A binder for this site must cover a helical surface where aromatic and aliphatic side chains lie among acids and amides, burying the hydrocarbon without stranding polar groups away from water. The target is the protein with UniProt accession A7UA95, or possibly one domain of it. All structures and binding effects described here are computed, not measured in a laboratory.

Target sequence: ASLSLLSISDLVPDLQFIFFWMSNAIEILYFIQQKSPAYMQTIELMDDKAGSKESLLSATISANEEAMTILEEVIMYTFQQCVYYITKTLYVVLPGLLDCNPFGTEPSSEQCRRAAGVCVCAVCVMPEAVRRVVSVFQTTSDLLQQYQVHSEIQSQMFAYLFFFTNVSLFNQLIDKGPARGWFQRSRVLQIQASVKILLDWAKGAGHNHLAQKFFAKFCSTVTILASPPQQLSQMSWKALCAEHPSLKPVQLHRILTQYQLMAELGPLPIWQPSSEDEAYIYRTVDLLESFENH

Starting minibinder, 81 residues: SKVRITIEVEGPPEFAELLAEIIRILAEVAGAEEVEVRVEDGRVTITITGLSEEAAKLLLEIIKALAEKYGVKVTYEIEEL

The two are predicted to dock like this:
Amino acid sequence: ASLSLLSISDLVPDLQFIFFWMSNAIEILYFIQQKSPAYMQTIELMDDKAGSKESLLSATISANEEAMTILEEVIMYTFQQCVYYITKTLYVVLPGLLDCNPFGTEPSSEQCRRAAGVCVCAVCVMPEAVRRVVSVFQTTSDLLQQYQVHSEIQSQMFAYLFFFTNVSLFNQLIDKGPARGWFQRSRVLQIQASVKILLDWAKGAGHNHLAQKFFAKFCSTVTILASPPQQLSQMSWKALCAEHPSLKPVQLHRILTQYQLMAELGPLPIWQPSSEDEAYIYRTVDLLESFENH
Amino acid sequence: SKVRITIEVEGPPEFAELLAEIIRILAEVAGAEEVEVRVEDGRVTITITGLSEEAAKLLLEIIKALAEKYGVKVTYEIEEL
């Protein structure tokens, strides 16, 4: 049997169940937060003839605090479960972005061509590996909208998905890139094109700011690797650090080393680390990123 | 298909009443056609009418989790409409 493809569509029923739970818990939490001050004020205005007012206030405060705590735990649990299922799928499909050719077979559907004058649909021009990744993001977006999940929670979820994508692709490129030929210029240009398709999706979906923030390290890496040799060799180390602040010194050094090798710019180092960074360019413990976010 | 859920909550009155309010809100958000809450002798009974079977199952899972946290006991019956 083929290595089965963990498809996001196979997980939709489970995700629908979890999103329904999460969205309802969020609505109740906001309802309690909205009503609690008014209810407390009503109790404080009550006639306290029997001295029971203080006991009622204390019990109400305690119950509200416990209810909100439980709902926050439910929201966190369901959020974590959604992220778990979605990132399991992403983990399986993301490596394909590094191997695919987005410049490959043209969109050849006669329906797309016969609709001359109508824009070509993204499916017709998108390689399968990229489509699988975009499908995960699109399905997540569709489910969040279907269940009307609060926009702050939607933002947190996509922030994490871009972070996960960033770490996964960066670590694989750094770790496996030399053996897989991913630093060859033609391959880097293909990777850049594939990444652009995902970034265009993020912009169209209203998540450009999240992608810019949480997908920055991989995007910077690809930008450097795709740069023309004349342009890149004339930039100083300090200028590269300023342009690409998401990259640690050891990471930037590794990327530039691979670039110099693949562009055949000779064996002598072109970029001289600043004195501050020189101690850090060999810190291999900092080379790969952690999936744990601080 | 639509269902009617009858939920009985037993436990400390302040937590049972708060849980009942949360259940009423959850049921309304889930699309219930009618929600009735009765309080008798420290026992709270909630009747929810008109939820789909899927919405009812999800609601009951949330209610069970909340009941455990509040230290109250929840029993329920579901009947088809």

The starting design has no reliably predicted position on the target. Each design is made from the best design so far and compared with it, and edits always refer to the binder.

Design 1, L26W+K69R, leaves predicted binding unchanged and poor. Helix 1 gains a broad indole ring and helix 2 exchanges one positive side chain for another, but the binder still finds no definite placement. Neither edit is kept.

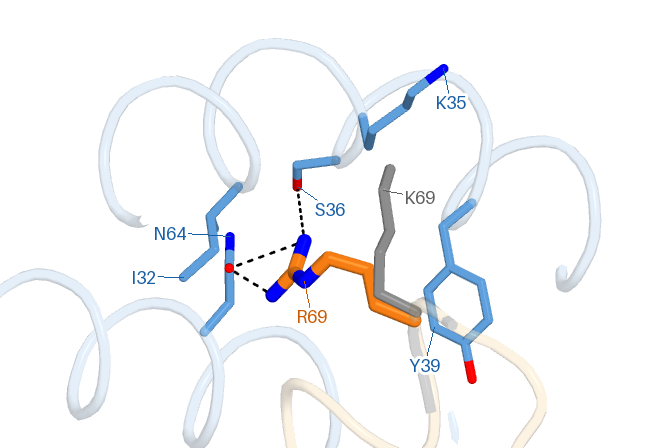
K69R near target I32, K35 and Y39, with the old binder laid onto the new pose; the old side chain is gray, the new one orange and target residues blue. Only one of the repeated predictions is pictured each time, with dashes for its possible hydrogen bonds; the text counts only contacts that most of the models share.

With F15I, design 2 fares just as poorly as the start in the prediction. A branched aliphatic group replaces a ring on helix 1, and neither version has dependable contacts. F15 stays.

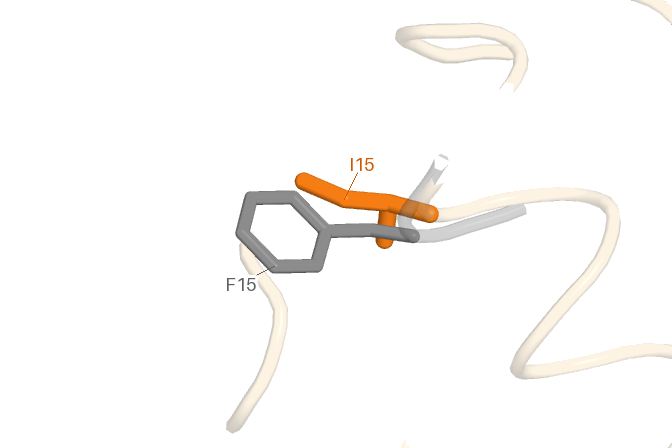
F15I in an overlay of old and new binders, with no target residue close enough to draw.

Design 3, I25W+E54R+L58Y+I62L, comes out ahead in the prediction. Each helix gains an aromatic ring, while helix 2 also has a charge reversed and an aliphatic side chain reshaped. The placement remains uncertain, so no contact or single edit can take the credit. All four edits are carried forward.

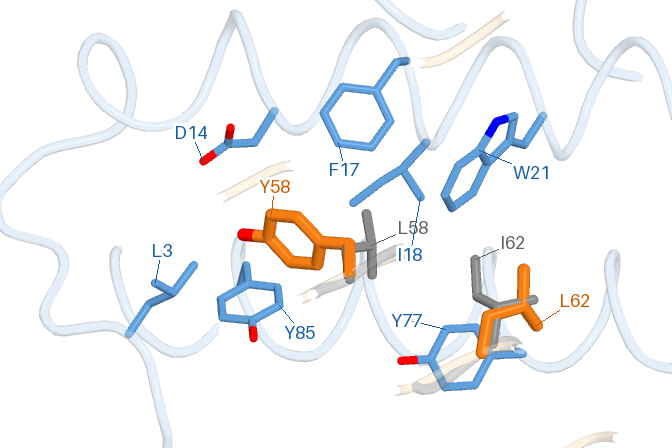
L58Y+I62L, overlaid on the new pose, with target D14, F17, W21 and Y77.

For design 4, A55M, predicted affinity is lower. A long, flexible side chain replaces a methyl group on helix 2, but there are no trustworthy contacts to explain the loss. The edit is dropped.

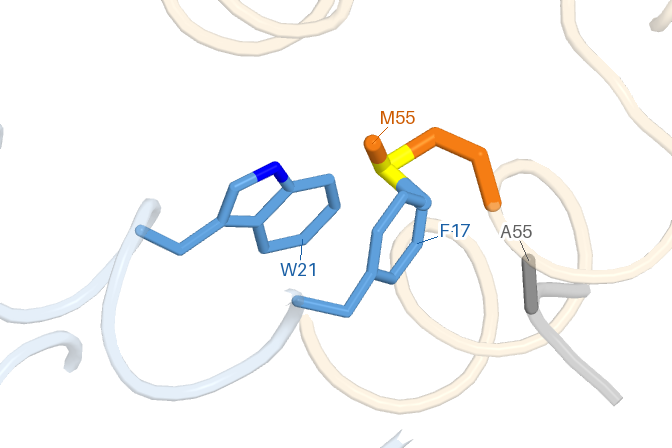
A55M beside target F17 and W21.

V29E, in design 5, is computed to be unfavorable. A carboxylate on helix 1 would cost more to bury than valine, although that is only a guess without a settled pose. V29 stays.

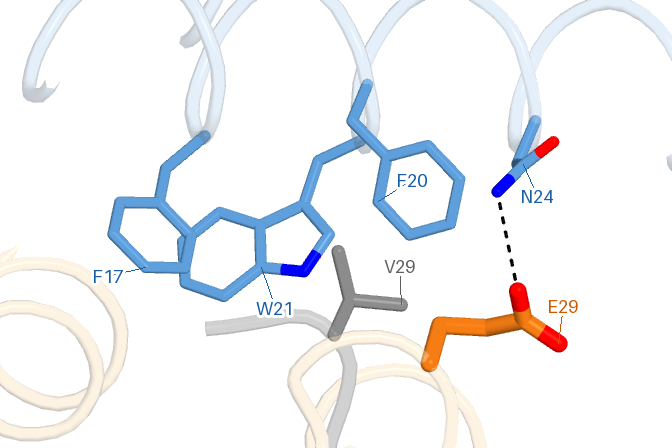
V29E with target F17, F20, W21 and N24.

Design 6 carries K69Y, which is expected to reduce affinity. Helix 2 trades a flexible cation for a neutral ring, and the pose is too uncertain to show why that matters. K69 stays.

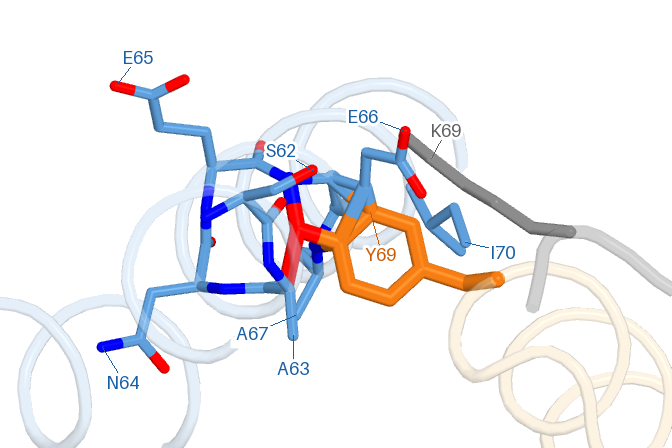
K69Y, overlaid on the new pose, near target A63, E66 and I70.

In design 7, L18I+V29E, predicted binding is about unchanged. Since V29E alone falls behind, the branched isoleucine earlier in helix 1 may offset it, though no reliable contacts support that inference. Neither edit is kept.

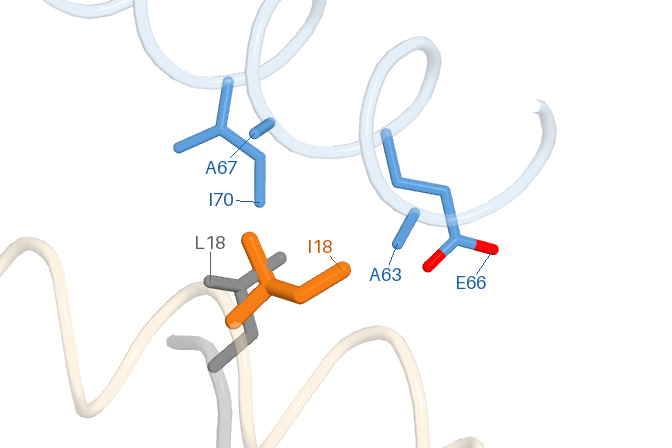
L18I with target A63, E66, A67 and I70.

Design 8 introduces A65R, and predicted binding is improved. The binder now takes a well-defined pose. From helix 2, R65 lies against target E73 and Y77, forming a salt bridge with that glutamate and a hydrogen bond to target Q80. Arginine's reach and charge, both absent in alanine, plausibly help locate the helix. This becomes the best design so far.

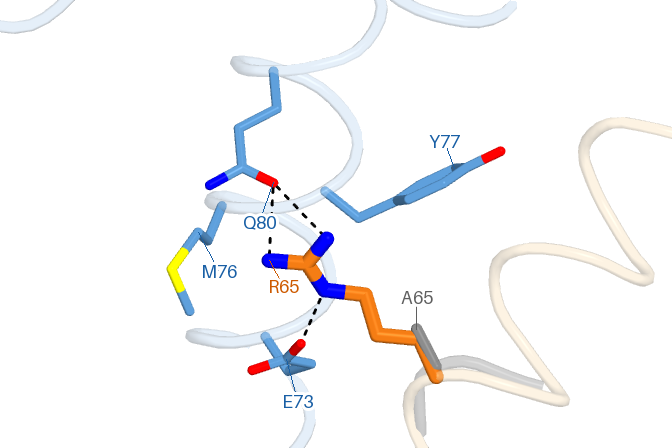
A65R with target E73, Y77 and Q80.

Y58F+R65Y leaves design 9 roughly level in the prediction. On helix 2, F58 keeps the tyrosine's packing against target D14, F17, I18, W21 and Y85 but loses its hydrogen bonds to target D14 and Y77. Binder Y65 still touches target Y77 and replaces the salt bridge to target E73 with a hydrogen bond. Elsewhere, binder E61 lets go of target Y77, while binder L62 meets target W21. Gains and losses may cancel, and neither edit is kept.

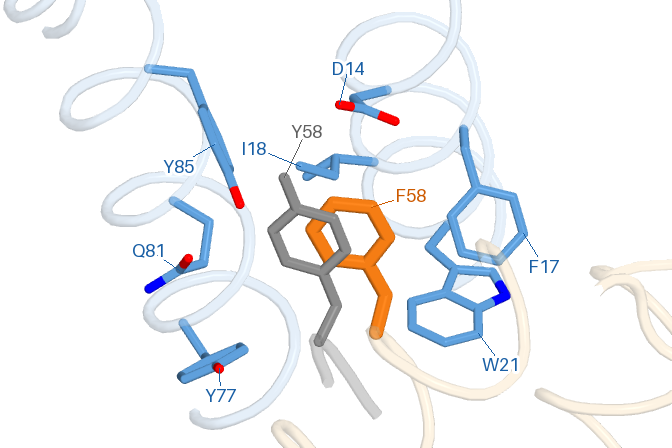
Y58F among target D14, F17, I18, W21 and Y85.

Design 10, V29E+A55M+R65Y, probably has lower predicted affinity. The pose shifts, and binder position 29 leaves target F20 and W21 for target N24 and I28, bringing its new negative charge close to target E27. Binder M55 extends alanine's contact with target F17 to the neighboring F20 and W21, and binder Y65 again substitutes a hydrogen bond for the salt bridge. Charge repulsion may contribute, but the effects cannot be separated. Design 8 stands.

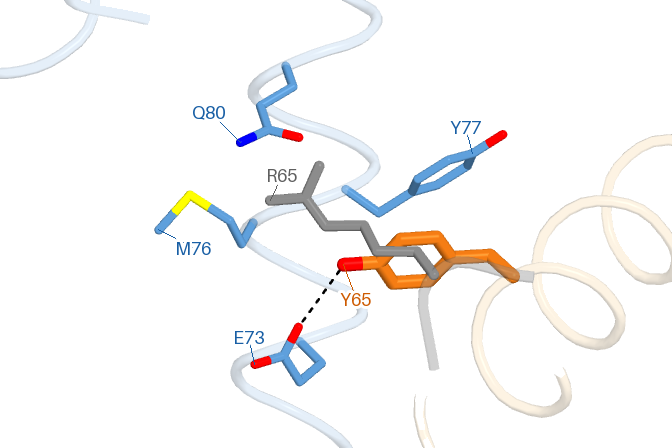
R65Y with target E73, Y77 and Q80.

Design 11, E21H+A55M+R65Y, comes out far behind in the prediction. Beforehand, binder E21 on helix 1 has no consistent partner, A55 touches target F17 and R65 pairs with target E73. Afterward, the binder has no dependable placement at all. The contacts do not reveal which edit is responsible, and all are discarded.

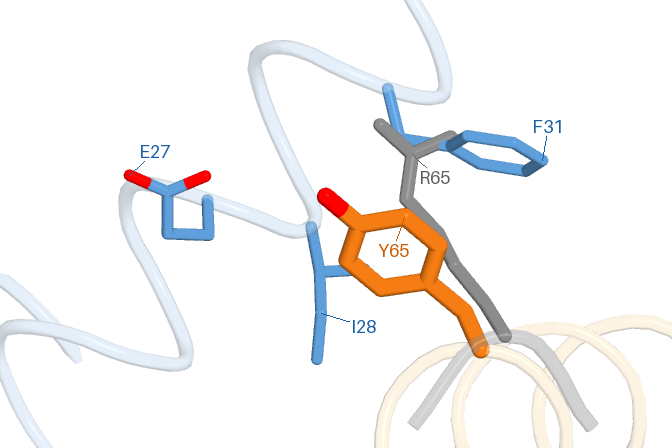
R65Y, overlaid on the new pose, near target E27, I28 and F31.

For design 12, L18I+I22V+A55M, predicted affinity is much higher. On helix 1, position 18 keeps target E66 and A67 while exchanging target I70 for A63. The smaller V22 retains target I70 and adds target A67 and L71. On helix 2, M55 spans target F17, F20 and W21, where alanine reaches only the first. Binder W25 also moves from target N24 and A25 to target I32 and A67.

Compact branched side chains may let helix 1 sit closely over the target's alanines while pliable methionine fits the aromatic cluster. A55M alone is unfavorable in an earlier background, so the credit belongs to the combination, which becomes the best design so far.

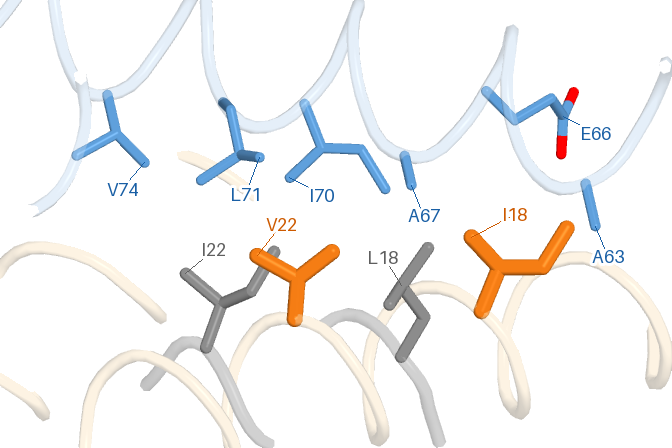
L18I+I22V with target A63, E66, A67, I70 and L71.

Design 13 makes R65Y alone, and predicted binding is sharply reduced. In design 12, R65 only rests against target Y77, so there is no salt bridge to lose. Tyrosine keeps that contact and even adds packing and a hydrogen bond with target E73. On helix 1, however, V22 loses target A67 and L71, and W25 trades target I32 for N24. The rigid ring may disturb the fit of the other helix, a cost that could depend on the background, given the level result of design 9. R65 stays.

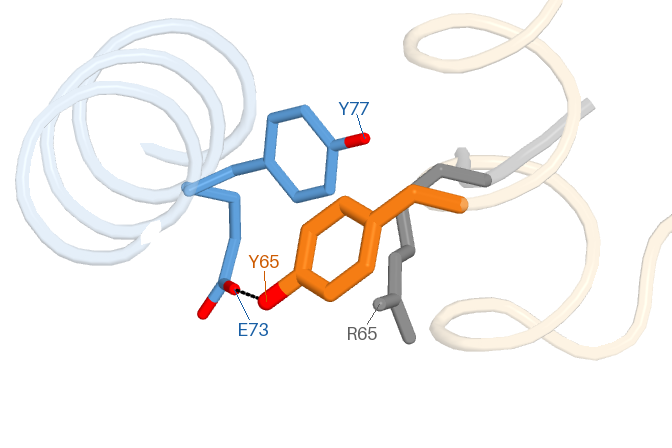
R65Y beside target E73 and Y77.

F15V+V29E+R54L, design 14, is computed to be strongly unfavorable. The edits remove a ring lying on target I70, a valine touching target N24 and I28, and an arginine that pairs with target D14 and leans on target F17. No reliable pose remains. Losing that salt bridge is a plausible part of the cause, and the edits are dropped.

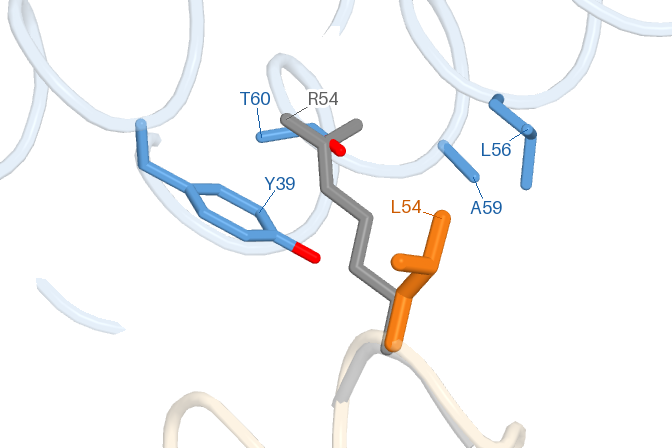
R54L, overlaid on the new pose, near target Y39, L56, A59 and T60.

Design 15, F15V+V29E, probably comes out behind in the prediction. The shorter V15 loses target I70 and finds no steady replacement. Binder E29 keeps valine's contacts with target N24 and I28 but again sits near the like charge of target E27. Both changes may cost something, and neither is kept. The pose survives here with R54 in place, which suggests that R54L drives the further loss in design 14.

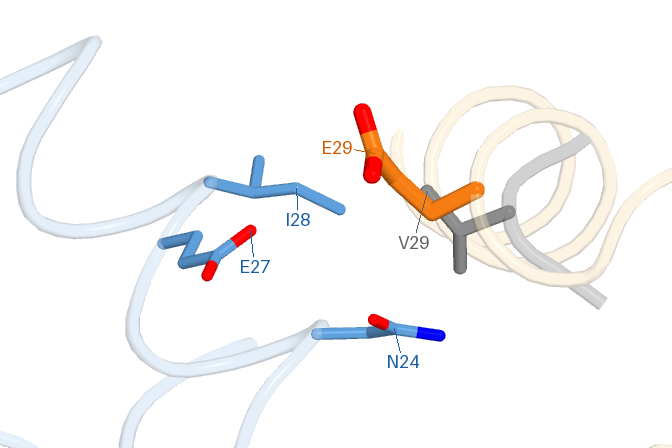
V29E with target N24, E27 and I28.

The best design overall is design 12, which carries L18I+I22V+I25W+E54R+A55M+L58Y+I62L+A65R. Its modelled interface is confident, and its predicted binding is greatly improved over the start.

Final sequence: SKVRITIEVEGPPEFAEILAEVIRWLAEVAGAEEVEVRVEDGRVTITITGLSERMAKYLLELIKRLAEKYGVKVTYEIEEL

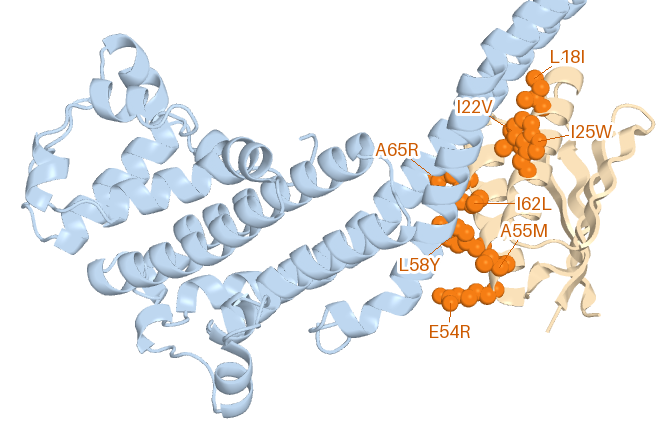
The whole final complex, with the target pale blue, the binder pale orange and side chains that differ from the start as orange spheres.

The predictions favor two helices presenting a mostly hydrophobic face, with polar partners for the target's polar groups. On helix 1, that means F15 and L19 against target I70, compact I18 and V22 around target A67, a broad W25 against target I28 and I32, and an uncharged V29 near target N24. On helix 2, M55, Y58, L59 and L62 surround target W21, with the first two also covering target F17, while L66 covers target I70 and V74. Binder R54 supplies a positive charge for target D14, and binder Y58 and E61 hydrogen-bond to target Q81. The long, basic R65 and K69 lie against target Y77 and E73, respectively. Many of these choices are supported only in combination or by modelled contacts.

The predictions argue against an acid at binder position 29, against tyrosine at 65 in the final arrangement, and against giving up arginine at 54. With less certainty, they also disfavor shrinking F15 or placing tyrosine at 69. They favor judging each edit by how both helices sit afterward, since a new local hydrogen bond can accompany a much poorer predicted fit overall.